Scientist: The target is a Pseudomonas addiction module toxin of the RelE/StbE family: MPLEWSDQALDDLADIIDYVEQHNSNASVALQHKVGAATQRLSSIPYSYRSGRVPGTREMVVNSNYLLVYRVNGRIRILTLVHTRQQYPRNS

The starting nanobody, numbered sequentially along its chain, is: EVQLVESGGGLVQPGRSLTLSCAASGFTLSNSFVGWYRQAPGKQRELVAAIIVDLNLYADSVKGRFTISRDNAKNSIYLQMNSLRPEDTALYYCAALNSSNSRTYWGQGTQVTVSS

Computed backbone of the complex, before any changes:
């Protein structure tokens, strides 16, 4: 199934990678590998992960600190990445 | 000493193509994050395209038109930009993680101007 990243998810990923890199370069590299592995699994089994907190979305654990939030509608769209302690959906 | 040097920017007409190059020296590009960002005047810098391990990622506004690639033998990354539009006008920066010292390095930027 085709997979794409929303602009919000790209911004979140870049911010998270930069933040983690500032603290631990090995952790940053490991996170990047785990994100890559997660998207490969999603492309193969898009419905195997639990429903998300927002109706119409699903959530997949990337590591102990981060989740992918996505939807499936003929394609997989990564909507955002959130820290496991982060308020989601965000207050606006 | 670490450097990223961008090249390939210029003034082009809408619908034309450019290839941006970014050569790294002082460290080896790896399976870590590399990317192209752009910043238009008065706007925040935005991620345009990135390589995360084996994934090529693109902003919605450039998907299908731009292609990022990495040549590890030449220690370089590239951005092929096709079907350029006036809204692509910006200063384009490459960025790469140097895993040896936990730092992200930035080039000086190369200007792309798309105007009739």
């Amino acid at each position: 199934m085709p997979l794409e990243w929303s602009d919000q998810a790209l911004d979140d990923l870049a911010d998270i990678i930069d933040y983690v890199e500032q603290h631990n370069s090995n952790a940053s590299v490991a996170l990047q590998h785990k994100v890559g592995a997660a998207t490969q699994r999603l492309s193969s089994i898009p419905y195997s992960y639990r429903s998300g907190r927002v109706p119409g979305t699903r959530e997949m654990v990337v590591n102990s600190n981060y989740l992918l939030v996505y939807r499936v509608n003929g394609r997989i769209r990564i909507l955002t990445l959130v820290h496991t302690r982060q308020q989601y959906p965000r207050n606006s | 000493e670490v450097q990223l040097v961008e090249s390939g920017g210029g003034l082009v007409q809408p619908g034309r193509s450019l290839t941006l190059s970014c050569a790294a020296s002082g460290f080896t590009l790896s399976n870590s994050f590399v990317g192209w960002y752009r910043q238009a005047p008065g706007k925040q810098r935005e991620l345009v395209a990135a390589i995360i391990v084996d994934l090529n990622l693109y902003a919605d506004s450039v998907k299908g038109r731009f292609t990022i690639s990495r040549d590890n033998a030449k220690n370089s990354i590239y951005l092929q930009m096709n079907s350029l539009r006036p809204e692509d006008t910006a200063l384009y920066y490459c960025a790469a993680l140097n895993s040896s010292n936990s730092r992200t390095y930035w080039g000086q930027g190369t200007q792309v101007t798309v105007s009739s």

All structures and binding effects here are computed predictions, not measurements.

What happens with S32->Y/N101->R, in the binder's CDR1 and CDR3?

Colleague: It is a large predicted loss. Binder S32 only grazes target Q32, and N101 has no consistent partner. With both enlarged, the nanobody cannot be placed reliably on the target, so contacts cannot tell us which substitution is responsible.

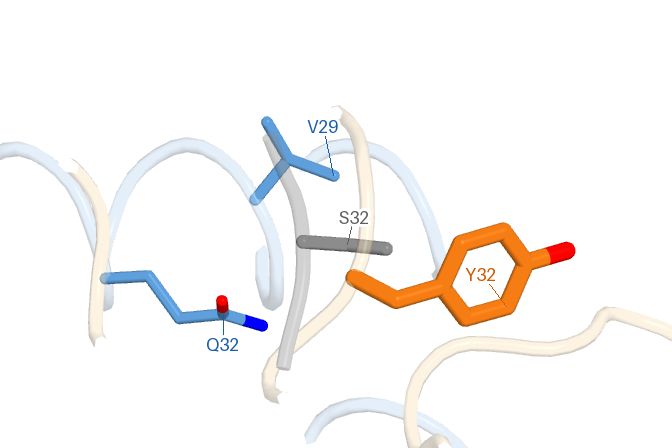
Binder S32->Y, with the old side chain in gray, the new one in orange, and target V29 and Q32 in blue. Here and below, any dashes link polar atoms that lie close in one sampled model; the text follows the consensus of the predictions, so the two can differ.

Scientist: And F33->W/Y58->V, in CDR1 and CDR2?

Colleague: That is expected to hurt. Binder F33 rests against target I17 and makes a backbone hydrogen bond to target Q32, while Y58 skims target W5 and L10. Tryptophan may be too bulky here, but the new binding geometry is uncertain and either substitution could be at fault.

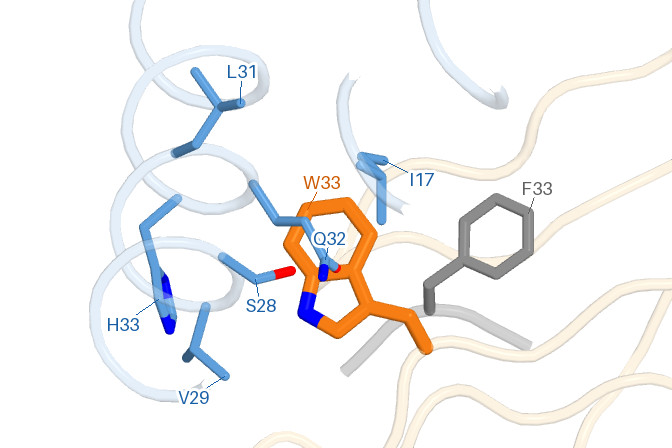
Binder F33->W, laid onto the earlier design's pose, among target residues including I17, V29 and Q32.

Scientist: What about I52->L/T104->R, in CDR2 and CDR3?

Colleague: The pair is predicted to improve binding, and this becomes the working design. Binder position 52 keeps its contact with target Q32 and trades target L13 for V35. Where T104 hardly reaches target D18, the longer, positively charged arginine forms a salt bridge with it. That is a plausible source of the gain, though neither substitution is tested alone.

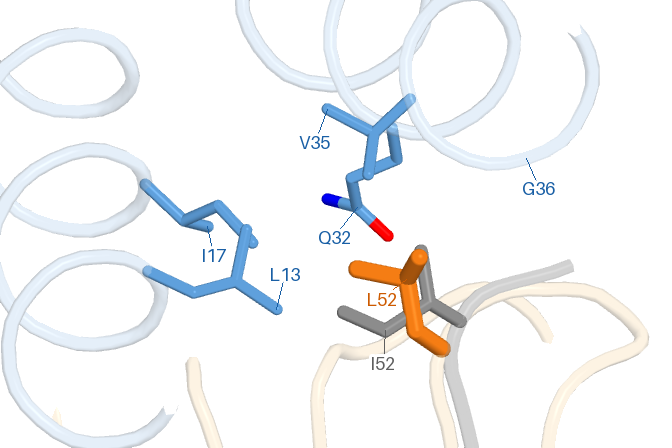
Binder I52->L near target L13, Q32 and V35.

Scientist: How does F33->N fare on that background?

Colleague: It is predicted to destabilize the complex. In the working design, the binder's ring lies against A14 and I17 on a target helix. The small, polar asparagine only brushes target I17 and Q32. Neighboring contacts rearrange too: binder D54 gains a hydrogen bond to target H33, while binder L52 loses target Q32 and V35. The likely cost is the loss of hydrophobic cover for that helix.

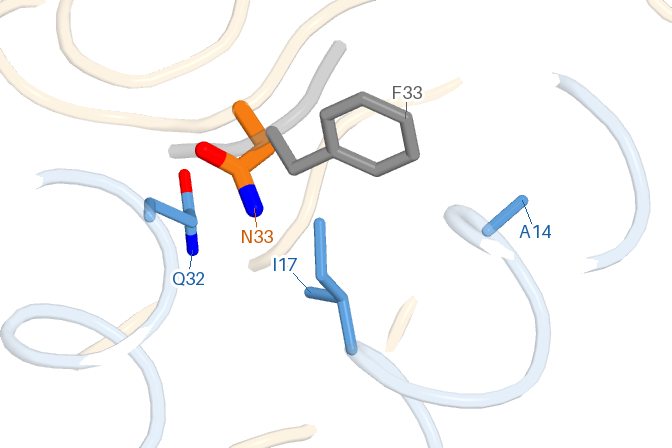
Binder F33->N beside target A14, I17 and Q32.

Scientist: What do V53->L/N98->D do, in CDR2 and CDR3?

Colleague: They give a predicted gain, and both are carried forward. Binder V53 touches target Q32 and H33, whereas leucine settles against H33 alone. Binder position 98 stays at the fringe of target E21 despite its new negative charge. These contacts do not explain the improvement.

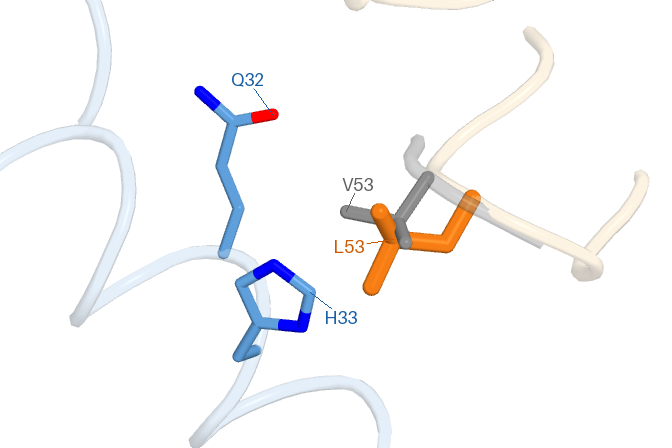
Binder V53->L beside target Q32 and H33.

Scientist: And S102->G, in CDR3?

Colleague: That is predicted to impair binding. Binder S102 sits against target E21, but glycine makes only glancing contact with target E21, Q22 and S25. Removing the side chain may both give up that packing and make the loop more flexible.

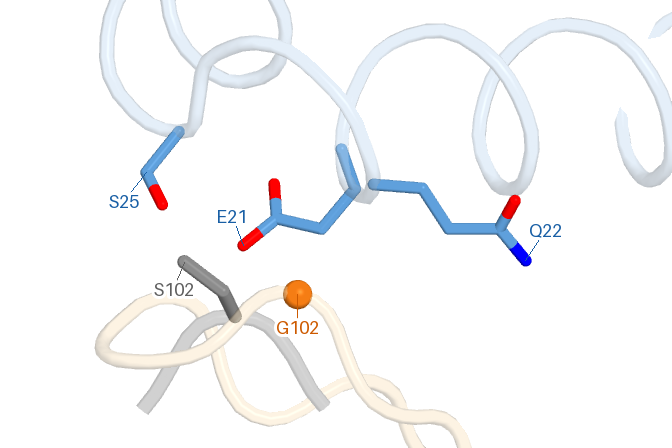
Binder S102->G near target E21, Q22 and S25.

Scientist: What about S99->H, in the same loop?

Colleague: It is expected to help, and it joins the working design. Binder S99 offers just a backbone hydrogen bond to target S25. Histidine keeps that, adds hydrogen bonds to target E21 and S25, and lies against target E21 and V29. Its ring combines polar nitrogens with a flat face, which seems to suit this partly polar, partly hydrophobic patch.

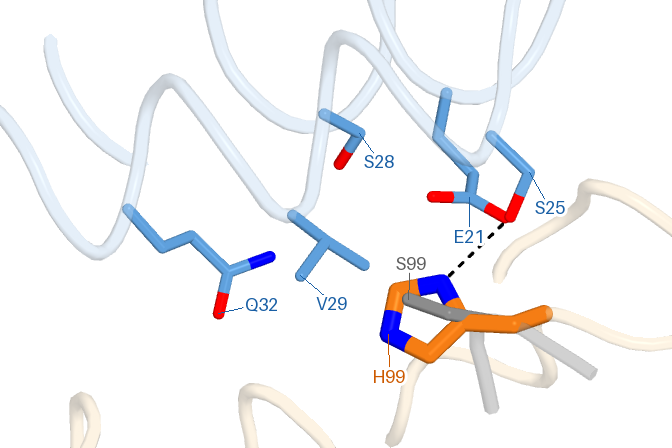
Binder S99->H among target residues including E21, S25 and V29.

Scientist: How does L53->I/H99->R compare?

Colleague: It is predicted to destabilize the complex severely. Binder I53 touches target V29 and Q32 as well as H33. Binder R99 still engages target S25 and V29, but loses histidine's hydrogen bond and packing with target E21, and forms no salt bridge in their place. Binder L52 also loses target L13, which it contacts in the working design. Losing E21 may matter most, although the two substitutions cannot be separated.

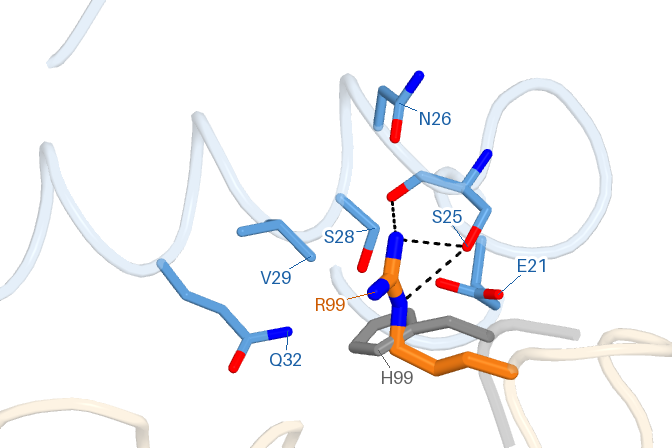
Binder H99->R among target residues including E21, S25 and V29.

Scientist: What happens with F33->Y/R103->G, in CDR1 and CDR3?

Colleague: The result is a predicted loss. Tyrosine covers target A14 and I17 as phenylalanine does, and binder position 103 is only marginally in touch with target E21 either way. The contacts offer no clear cause, though glycine might loosen CDR3.

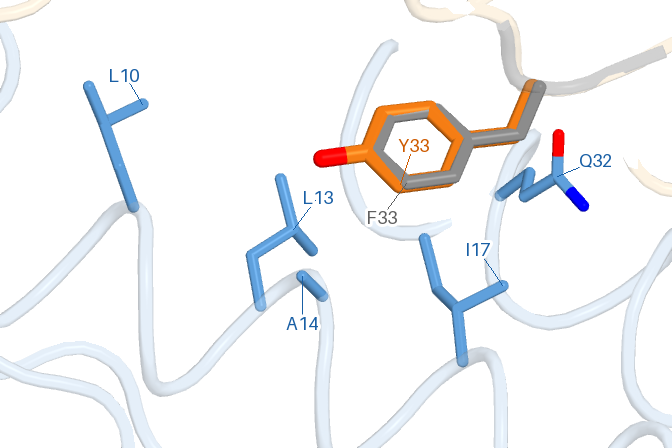
Binder F33->Y near target A14, I17 and Q32.

Scientist: And L52->H/R103->N?

Colleague: That is expected to hurt badly. Binder L52 nestles against target L13 and Q32, whereas R103 is peripheral. The new design has no reliable binding arrangement. A polar ring may fit poorly in the leucine's largely hydrophobic surroundings, but the asparagine could contribute too.

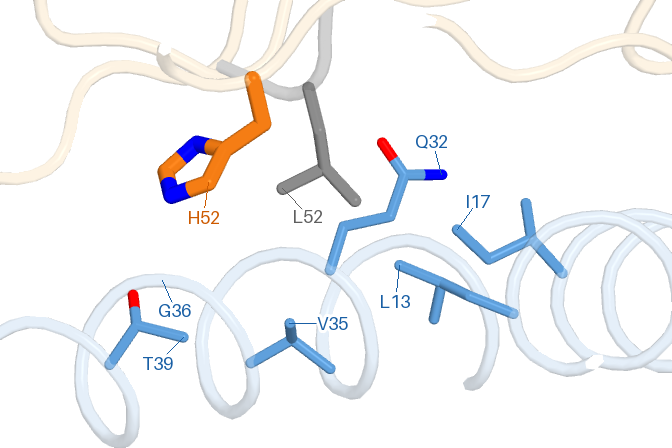
Binder L52->H near target L13, Q32 and V35.

Scientist: What about L57->P/R103->Y, in CDR2 and CDR3?

Colleague: This design is predicted to impair binding. Proline retains leucine's contacts with target W5 and L10, but the binder's framework L47 loses its hold on L10. Binder Y103 lacks even arginine's faint contact with target E21. Proline may distort the local backbone, though the effect cannot be assigned to it alone.

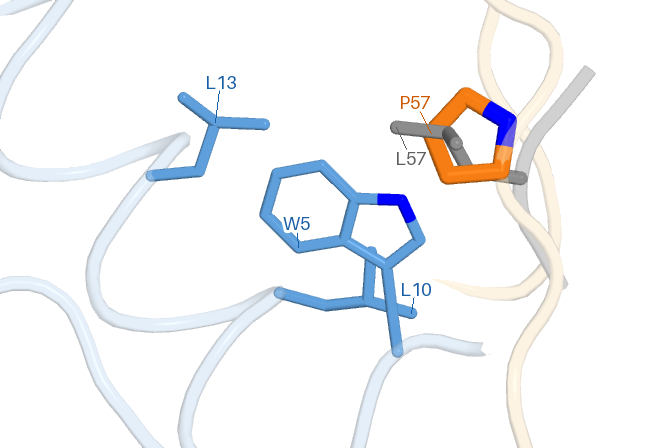
Binder L57->P beside target W5, L10 and L13.

Scientist: Then what does L57->V do by itself?

Colleague: It gives a predicted loss. Valine still meets target W5 and L10, but nearby, binder K63 loses its salt bridge to target E4, and binder D60 no longer presses against target D7. Leucine's extra reach may help seat this whole edge of the interface.

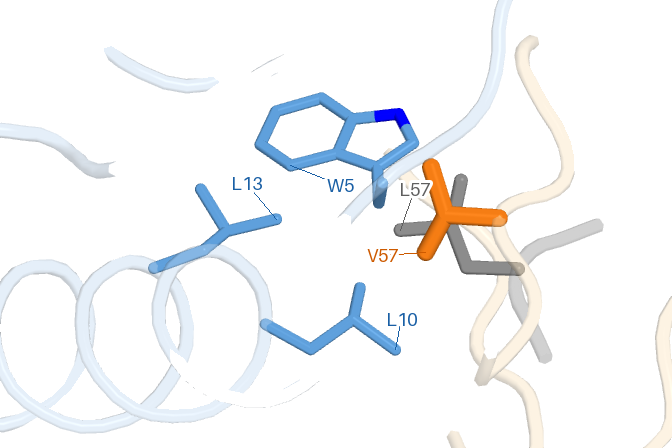
Binder L57->V beside target W5, L10 and L13.

Scientist: How about F33->Y/Y58->F?

Colleague: Predicted binding is about the same, so the working design stays. Binder Y33 keeps target A14 and I17, and F58, like the tyrosine it replaces, only skims target W5 and L10. Binder H99 trades a hydrogen bond with target S25 for one with Q32. Since Y33 is tolerated here, the earlier F33->Y/R103->G loss may owe more to the glycine.

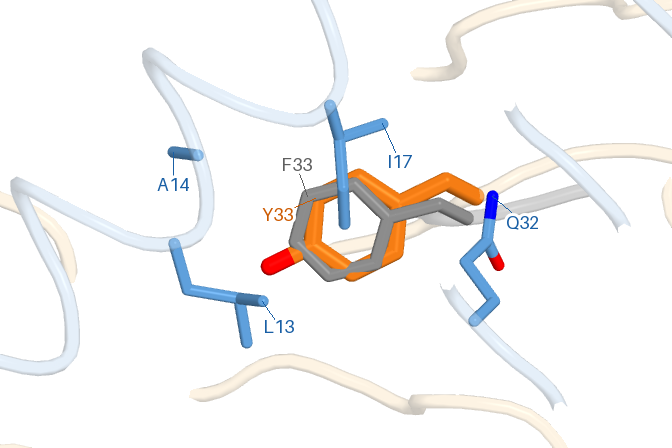
Binder F33->Y with target L13, A14, I17 and Q32.

Scientist: And Y58->P?

Colleague: It is expected to make little difference and is not kept. Both residues lie at the margin of target W5 and L10, which may be why so drastic a substitution is tolerated. Binder L52 loses its contact with target L13 without evident cost.

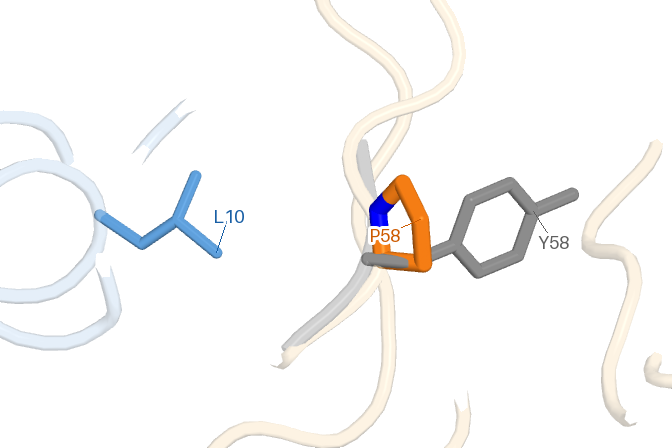
Binder Y58->P near target L10.

Scientist: What does F33->L do?

Colleague: It is predicted to be roughly neutral, so F33 remains. Leucine covers the same target residues, A14 and I17, while some hydrogen bonds shift elsewhere and binder L52 again loses target L13. Set beside the asparagine result, this suggests that hydrophobic bulk matters more here than an aromatic ring.

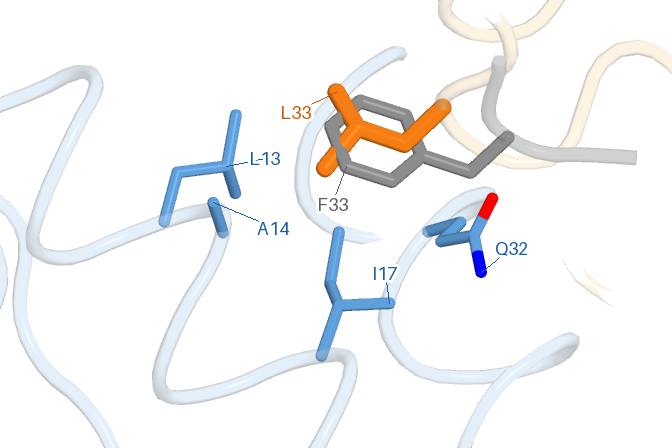
Binder F33->L with target L13, A14, I17 and Q32.

Scientist: And A59->T, in CDR2?

Colleague: No appreciable change in binding is predicted, and alanine stays. Binder A59 scarcely reaches target D7 and L10, whereas the larger threonine rests against D7. An added contact need not bring a gain.

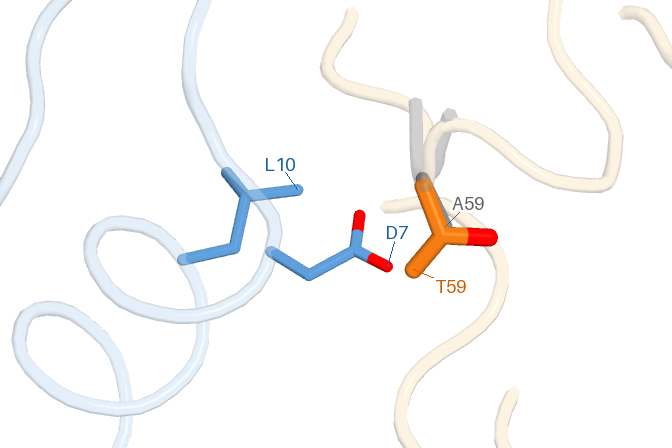
Binder A59->T beside target D7 and L10.

Scientist: Which design comes out best overall?

Colleague: The one carrying I52->L/V53->L/N98->D/S99->H/T104->R. It is a large predicted gain over the start, with a confidently modelled interface: EVQLVESGGGLVQPGRSLTLSCAASGFTLSNSFVGWYRQAPGKQRELVAAILLDLNLYADSVKGRFTISRDNAKNSIYLQMNSLRPEDTALYYCAALDHSNSRRYWGQGTQVTVSS

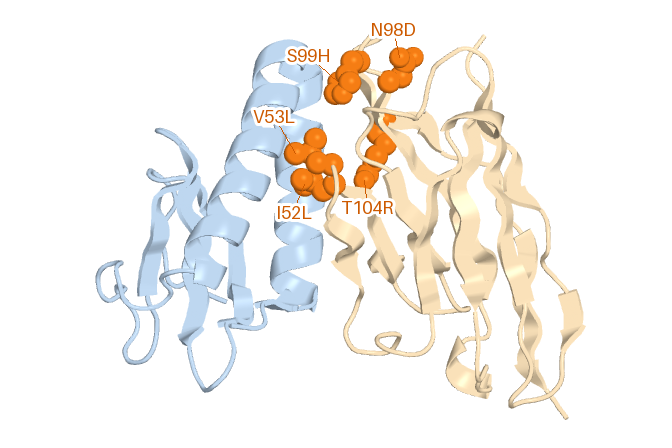
The whole final complex, with the target pale blue, the binder pale orange and the side chains that differ from the start as orange spheres.

Scientist: So what does this target want from a binder?

Colleague: The predictions favor hydrophobic side chains against its helices and the adjoining strand. Binder F33 covers target A14 and I17, L52 meets target L13 and Q32, and L53 meets target H33. Binder L57 lies against target W5 and L10, with framework L47 also on L10. Position 33 accepts leucine, and tyrosine in at least one pairing, while 58 and 59 tolerate some change.

Around that core, they favor matched polar partners: histidine at binder 99 for target E21, S25 and V29, and arginine at binder 104 for target D18. The binder's framework D60 and K63 add salt bridges to target R77 and E4, respectively. Only the histidine's predicted benefit is isolated, since the other retained substitutions come in pairs.

In the binder, the predictions argue against a small polar residue at 33, a shorter side chain at 57 and glycine at 102. With less certainty, because they appear only in pairs, they also disfavor tryptophan at 33, histidine at 52, replacing R103, and the combinations S32->Y/N101->R and L53->I/H99->R.